# Shaping a minibinder against E. coli quinone reductase

The target was quinone reductase from Escherichia coli O157:H7, or possibly one domain of it. Its binding site combined a largely hydrophobic loop, an adjoining strand and helices, and a more polar patch with an exposed arginine.

Target sequence: MSEKLQVVTLLGSLRKGSFNGMVARTLPKIAPASMEVNALPSIADIPLYDADVQQEEGFPATVEALAEQIRQADGVVIVTPEYNYSVPGGLKNAIDWLSRLPDQPLAGKPVLIQTSSMGVIGGARCQYHLRQILVFLDAMVMNKPEFMGGVIQNKVDPQTGEVIDQGTLDHLTGQLTAFGEFIQRVKI

Starting sequence of the 92-residue minibinder: GEYARLFTTPEERELYRELLKLGSEEEIEEVLRQFIEGDEDEDAVSPETIALQMEIWNRYKKRLVPFFKRVLIERGVFLTPSMLEQFDALAR

Backbone model:
Amino acid sequence: MSEKLQVVTLLGSLRKGSFNGMVARTLPKIAPASMEVNALPSIADIPLYDADVQQEEGFPATVEALAEQIRQADGVVIVTPEYNYSVPGGLKNAIDWLSRLPDQPLAGKPVLIQTSSMGVIGGARCQYHLRQILVFLDAMVMNKPEFMGGVIQNKVDPQTGEVIDQGTLDHLTGQLTAFGEFIQRVKI
Amino acid sequence: GEYARLFTTPEERELYRELLKLGSEEEIEEVLRQFIEGDEDEDAVSPETIALQMEIWNRYKKRLVPFFKRVLIERGVFLTPSMLEQFDALAR
Repeated sequence: MSEKLQVVTLLGSLRKGSFNGMVARTLPKIAPASMEVNALPSIADIPLYDADVQQEEGFPATVEALAEQIRQADGVVIVTPEYNYSVPGGLKNAIDWLSRLPDQPLAGKPVLIQTSSMGVIGGARCQYHLRQILVFLDAMVMNKPEFMGGVIQNKVDPQTGEVIDQGTLDHLTGQLTAFGEFIQRVKI
Repeated sequence: GEYARLFTTPEERELYRELLKLGSEEEIEEVLRQFIEGDEDEDAVSPETIALQMEIWNRYKKRLVPFFKRVLIERGVFLTPSMLEQFDALAR
């Protein structure tokens, strides 16, 4: 009997009421039977990257814990808002630290990107900036299908903190299914 | 305001006038900013503004989606086939 694919979510927003947090928390419940989805620790406590800190003190324990969970995972889903047409500073900072690790954990790692926003474009600009960043990290980013969750506030239940719009759930489910197939295809 | 000037056709101007029946010009400008800019500061948006945005969207999405598409194209947003499909689906 094959073991389930272990997929972890990396959430780019910090606030508790985040719509992207709601999307991330929905994924475990809609994942295909062949996949288990678990959240990575928050990036909120990662200090700003500073090469002097790295040289003098090494890597923060929070970065090492994040890296180890990514290494053990079969794939990573980055779930993030778009800030200032781009990648949130906290998410970029986490990526900066991860990129400095020996045998850094995103090299060769299957990655799926998901963005949502209150606006109509659903964070699409952030996705293309993030794809460029992930080229440097040598990540295996799945290209299609894409998810840009526009007008996300109309697609969630704020009481449960989850996605309730059936069209959105179907899109996310289809994307996770494709991601599972992508992970298996790039395993060699 | 800044966003009012984006409504250039007679049909768009009528839509803007209809939006002004739902809120002050300042409130409507903020809602339009959130739809068009779509950026990071979800928490700075008051619950009242979110509620107004949702009411506007639910009433007018079929007329708003073509308008927002035009504005984004004019601002140089490159809309891939996948983005266009997802964008058009917002009106359904």

In the starting model, the binder's third, fourth and fifth helices gathered around the target loop running from Met118 to Ile121. The fifth helix also met the target strand at Met148, while an acidic binder loop reached toward target Arg15.

All structures and binding outcomes here were computed, and none was measured in an experiment. A script chose the substitutions, and each mutant was compared with its parent, the best design up to that point.

## Around the target's hydrophobic loop and strand

The predicted affinity of the binder's Leu72→Phe mutant was about the same as the parent's, so leucine stayed. On the fourth helix, Leu72 had rested against target Ile121, and the larger ring reached target Val120 as well. Binder Leu90, meanwhile, lost touch with target Val151. Either hydrophobic side chain seemed to suit this spot.

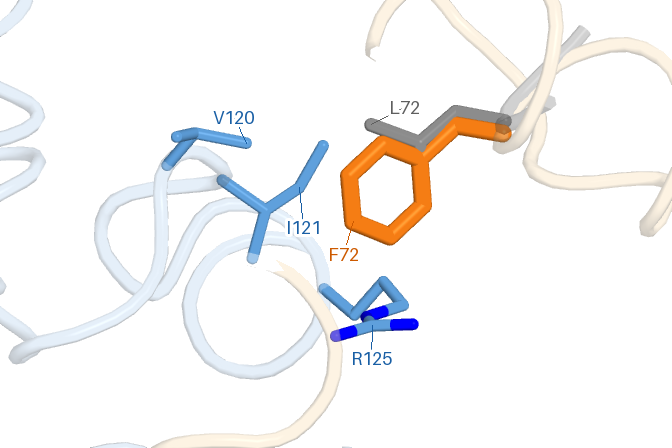
Binder Leu72→Phe with target Val120, Ile121 and Arg125, showing the old side chain in gray, the new one in orange and target residues in blue. These views use one predicted model apiece and draw its polar contacts as dashes; some don't hold up in repeat predictions, and the text doesn't count them.

The computed effect of Leu90→Ala, on the binder's fifth helix, was weaker binding, and the mutant was dropped. Leucine had covered target Val120, Gly150 and Val151, whereas alanine only grazed target Lys155. The binder also shifted position, and its Trp57 came away from both target valines. Leucine's nonpolar bulk probably helped seat the surrounding interface.

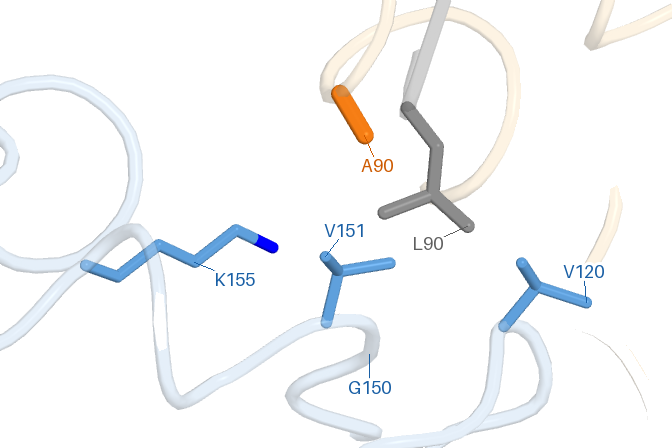
Binder Leu90→Ala with target Val120, Gly150, Val151 and Lys155.

As a result of Phe87→Ile, on the same helix, the binder gained predicted affinity, and this mutant became the parent. The contacts did not explain the gain: phenylalanine had leaned on target Val120, isoleucine hardly reached it, and binder Leu90 lost contact with target Val151. The smaller side chain may simply have fitted more comfortably among its neighbours.

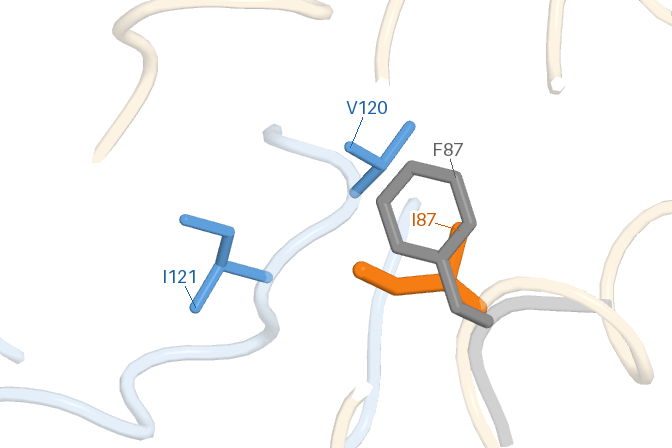
Binder Phe87→Ile with target Val120 and Ile121.

Modelled affinity for Gln86→Gly, one binder position earlier, was compromised, so glutamine was retained. It had hydrogen-bonded to the backbone of target Glu146 and Met148 and lain against target Met148 and His171. Glycine made no lasting contact, and a new hydrogen bond from binder Thr80 to target Tyr128 did not make up the difference. Glycine's flexibility may also have loosened the helix.

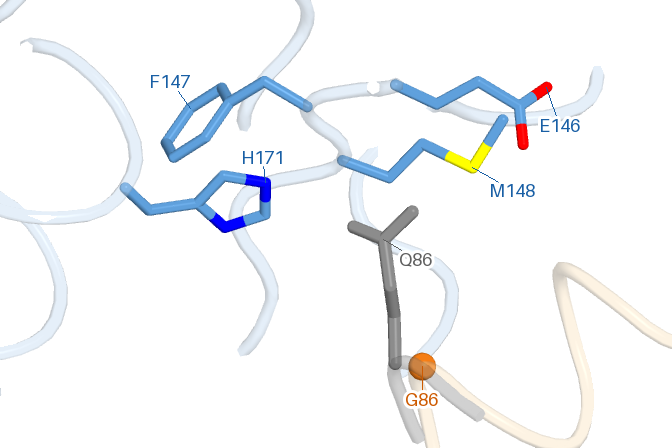
Binder Gln86→Gly with target Glu146, Phe147, Met148 and His171.

The expected effect of Val77→Ile, in the loop before the binder's fifth helix, was neither stronger nor weaker binding. Valine had only brushed target Ile121 and Arg125, and the extra carbon of isoleucine brought fuller contact with both. Closing that small gap apparently mattered little, and the parent stood.

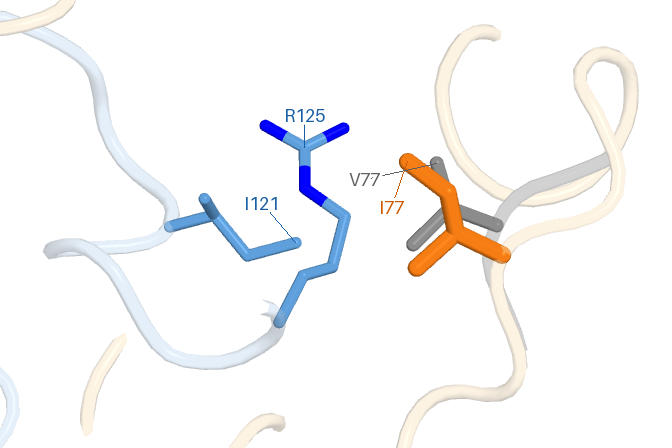
Binder Val77→Ile with target Ile121 and Arg125.

With Phe68→Gln, on the binder's fourth helix, predicted affinity was neither gained nor lost, and the substitution was not kept. Glutamine lay against target Val120 as phenylalanine had, although binder Phe35 parted from target Val151 and binder Leu72 from target Ile121. An aromatic ring did not appear essential here, perhaps because glutamine's methylene groups offered enough nonpolar surface.

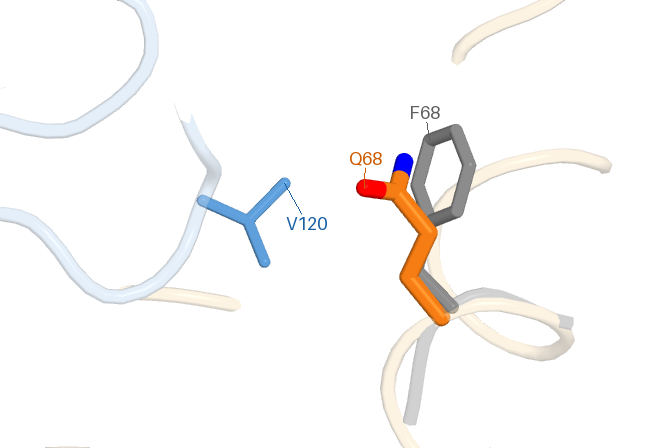
Binder Phe68→Gln with target Val120.

## Charges and hydrogen bonds on either flank

Computed affinity for Glu40→Gln, in the binder's acidic loop, was essentially unaltered, leaving the parent in place. In the parent's model, glutamate formed a salt bridge with target Arg15 and hydrogen bonds to target Ser18, Asn20 and the backbone of Phe19. The neutral glutamine instead lay against target Tyr83, with a hydrogen bond to Asn84 and a backbone pairing with Glu82. The loop seemed able to trade one set of polar partners for another.

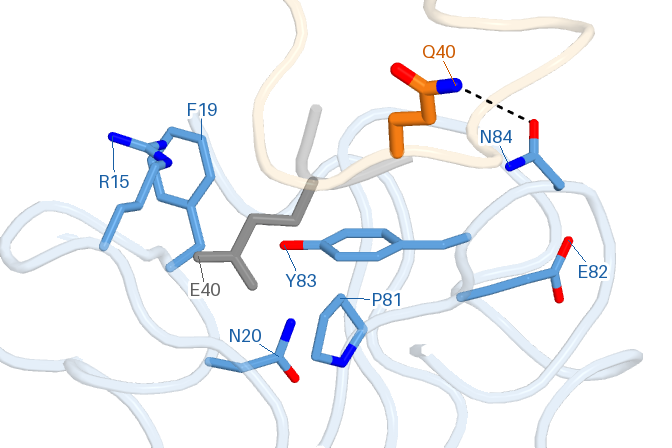
Binder Glu40→Gln with target Arg15, Phe19, Asn20 and Pro81 through Asn84.

The modelled effect of Gln86→Glu, back on the binder's fifth helix, was to leave binding about where it was, and glutamine stayed. Glutamate lost the hydrogen bonds to the target backbone and only skimmed target Glu146, Met148 and His171. Since glycine had fared worse here, those particular bonds were probably less important than having a side chain of about this size that sits well in a helix.

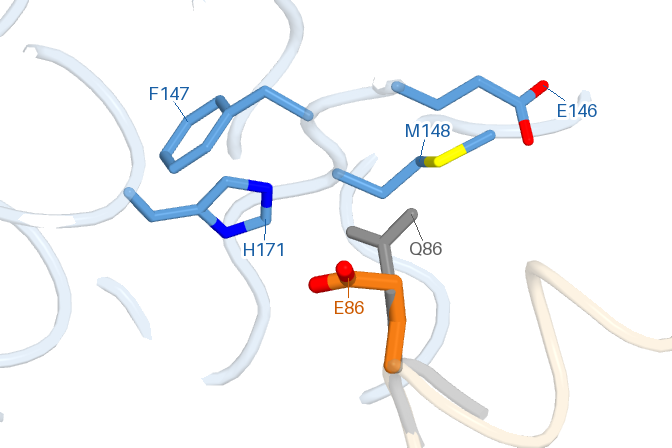
Binder Gln86→Glu with target Glu146, Phe147, Met148 and His171.

## The binder's third helix and acidic loop

As a result of Gln34→Val, on the binder's third helix, predicted affinity rose, and the substitution joined Ile87 in a new parent. Glutamine had hovered at the edge of target Met118 and Gly119, while valine settled against Met118, a natural partner for a compact nonpolar group. On the fourth helix, binder Gln53 gained a hydrogen bond to that methionine's backbone, and binder Met54 met target Gln153.

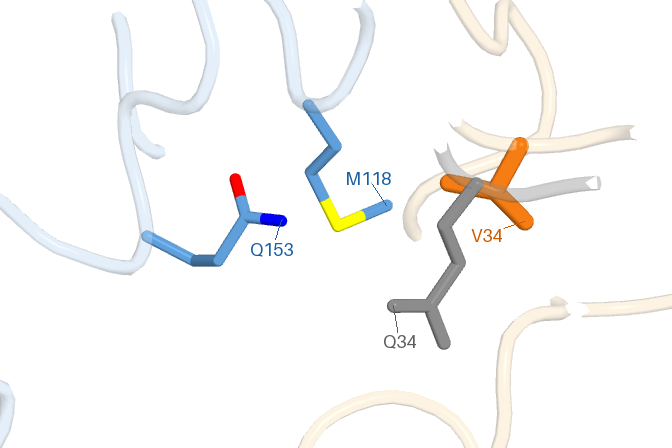
Binder Gln34→Val with target Met118 and Gln153.

Expected affinity for Val34→Asn, at the same binder position, was much the same as the new parent's, so valine was carried forward. Asparagine gave up the contact with target Met118 and scarcely reached Gly119, while binder Asp39 moved against target Glu82. This cautioned against crediting valine's gain to hydrophobic contact alone. Both valine and asparagine are shorter than glutamine, so compactness may have been what counted.

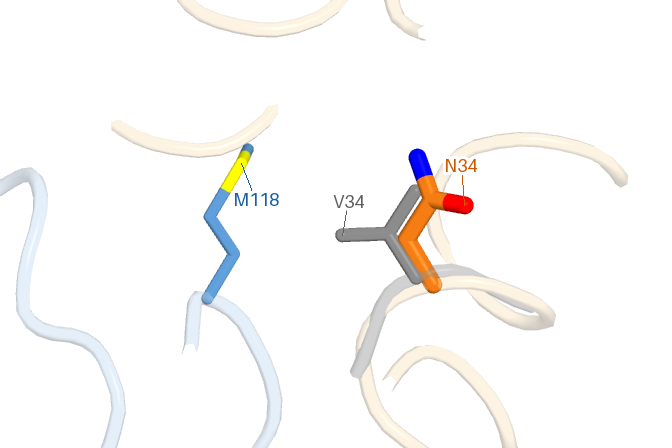
Binder Val34→Asn with target Met118.

The predicted effect of Asp43→Glu, in the binder's acidic loop, was no real change in binding, and aspartate remained. Both acids formed a salt bridge with target Arg15, though the longer one no longer nestled against it. With the charge pairing preserved, side-chain length seemed to matter little.

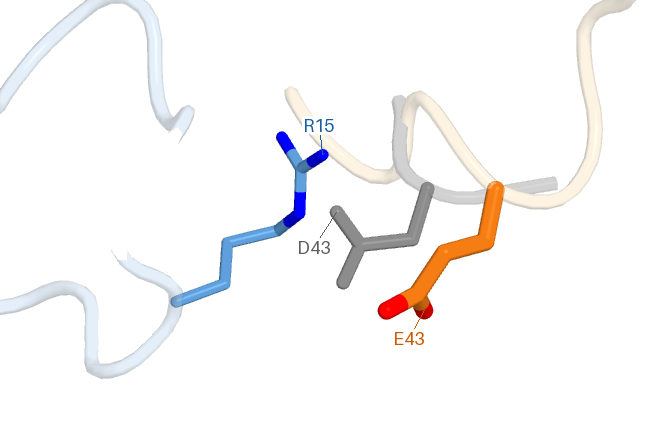
Binder Asp43→Glu with target Arg15.

With Gly38→Tyr, just past the binder's third helix, computed affinity fell, and the mutant was set aside. Glycine had sat lightly beside target Glu82, Ser117, Gly119 and Arg125, and for all its size, tyrosine made only glancing contact with Ser117 and Gly119. Binder Glu37 lost its hydrogen bonds to target Tyr85 and Arg125, and binder Asp39 came close to the like charge of target Glu82. This turn may have needed glycine's small size or backbone freedom to position its neighbours.

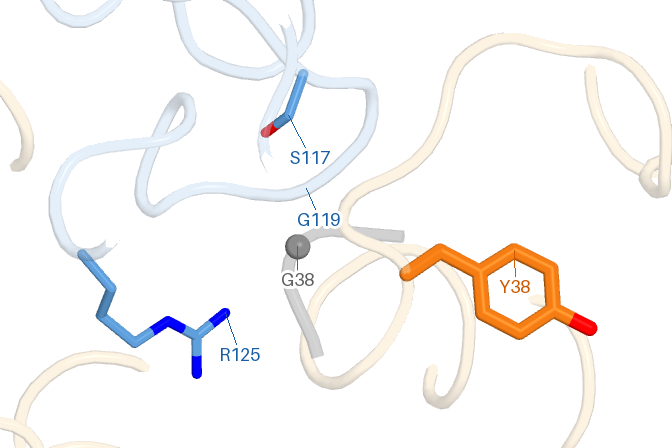
Binder Gly38→Tyr with target Ser117, Gly119 and Arg125.

## Between target Met118 and Gln153

Modelled affinity for Gln53→Tyr, on the binder's fourth helix, was about level with the parent's, which was kept. Glutamine had hydrogen-bonded to target Gln153 and the backbone of Met118. Tyrosine preserved the backbone bond and spread its ring over target Met118, Val151 and Gln153. Losses elsewhere may have offset this, as binder Val45 left target Met118 and binder Trp57 left target Val120.

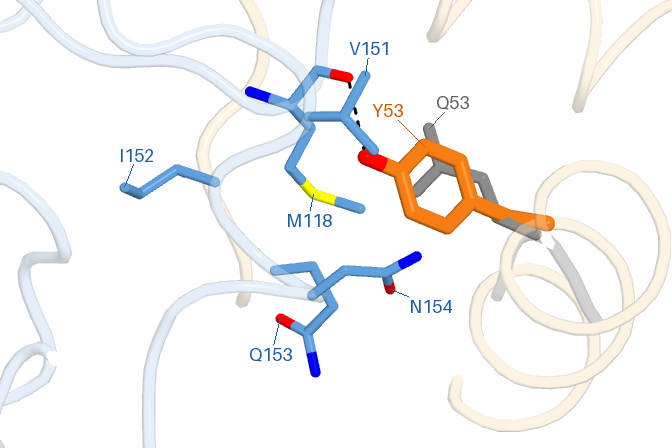
Binder Gln53→Tyr with target Met118 and Val151 through Asn154.

The expected effect of Phe35→Tyr, on the binder's third helix, was weaker binding, so phenylalanine stayed. The residue's own contacts offered no explanation, since both versions paired backbones with target Val120 and touched target Val151. However, binder Glu37 lost its backbone hydrogen bond to target Arg125, and binder Val45 and Ile50 drew away from target Met118 and Gln153, respectively. Accommodating a polar hydroxyl in these largely nonpolar surroundings may have disturbed the fit.

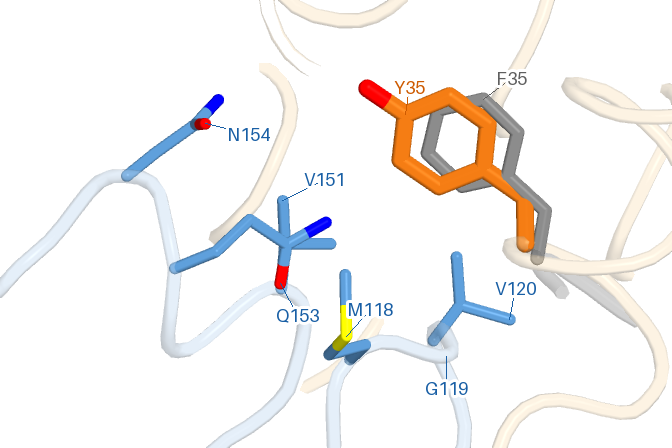
Binder Phe35→Tyr with target Met118, Gly119, Val120, Val151, Gln153 and Asn154.

As a result of Gln53→Met, on the fourth helix, the binder gained predicted affinity, and the mutant replaced its parent. Methionine gave up glutamine's hydrogen bonds and lay against target Met118, while binder Trp57 picked up a contact with target Asn154. Tyrosine had also reached Met118 without benefit, so a slim, flexible, nonpolar chain probably fitted this space better than either an amide or a rigid ring.

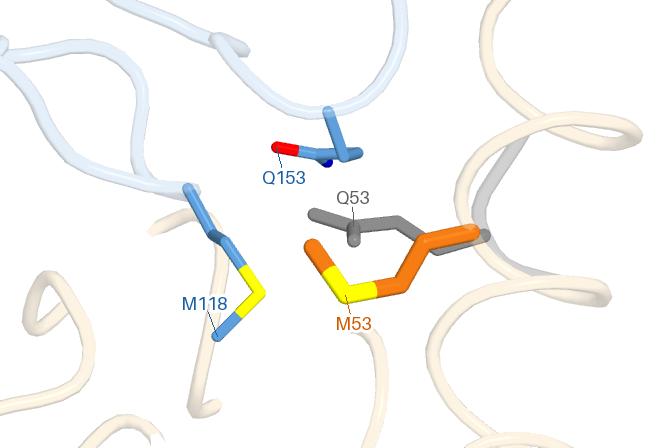
Binder Gln53→Met with target Met118 and Gln153.

## The interface as a whole

The best design combined Gln34→Val, Gln53→Met and Phe87→Ile. It was predicted to be far better than the starting binder, and its interface was modelled with confidence.

Final sequence: GEYARLFTTPEERELYRELLKLGSEEEIEEVLRVFIEGDEDEDAVSPETIALMMEIWNRYKKRLVPFFKRVLIERGVFLTPSMLEQIDALAR

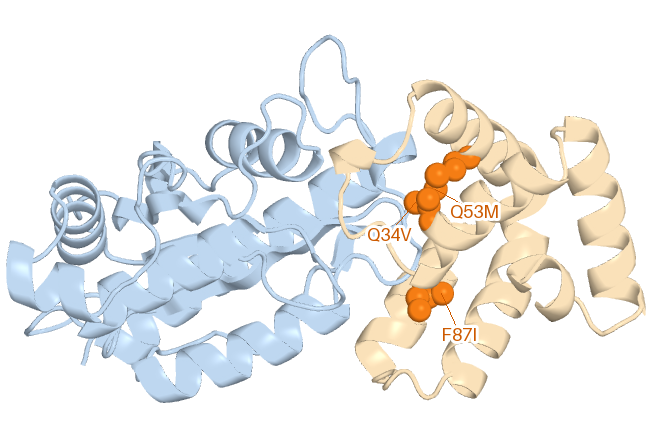
The whole final complex, with the target in pale blue, the binder in pale orange and the side chains that differ from the start as orange spheres.

The predictions favored a close, mostly nonpolar fit around the target's Met118 to Ile121 loop. Binder Val34, Val45, Ile50 and Met53 surrounded target Met118, while binder Phe35, Trp57 and Leu90 covered the patch formed by target Val120, Gly150 and Val151. On the binder, the preferred choices were a compact side chain at 34, phenylalanine over tyrosine at 35, flexible methionine at 53, isoleucine over phenylalanine at 87 and leucine's bulk at 90. Positions 68, 72 and 77 tolerated the alternatives tried.

Polar contacts framed that centre. Binder Glu37 hydrogen-bonded to target Tyr85 and Arg125, and binder Glu42 and Asp43 paired with target Arg15. Either acid served at binder position 43, and either glutamine or glutamate at 40 and 86. The changes to avoid, by these predictions, were stripping down the side chains at binder positions 86 and 90, putting a bulky ring in place of Gly38 and adding a hydroxyl to Phe35. How a side chain suited its surroundings appeared to matter more than how much of the target it touched.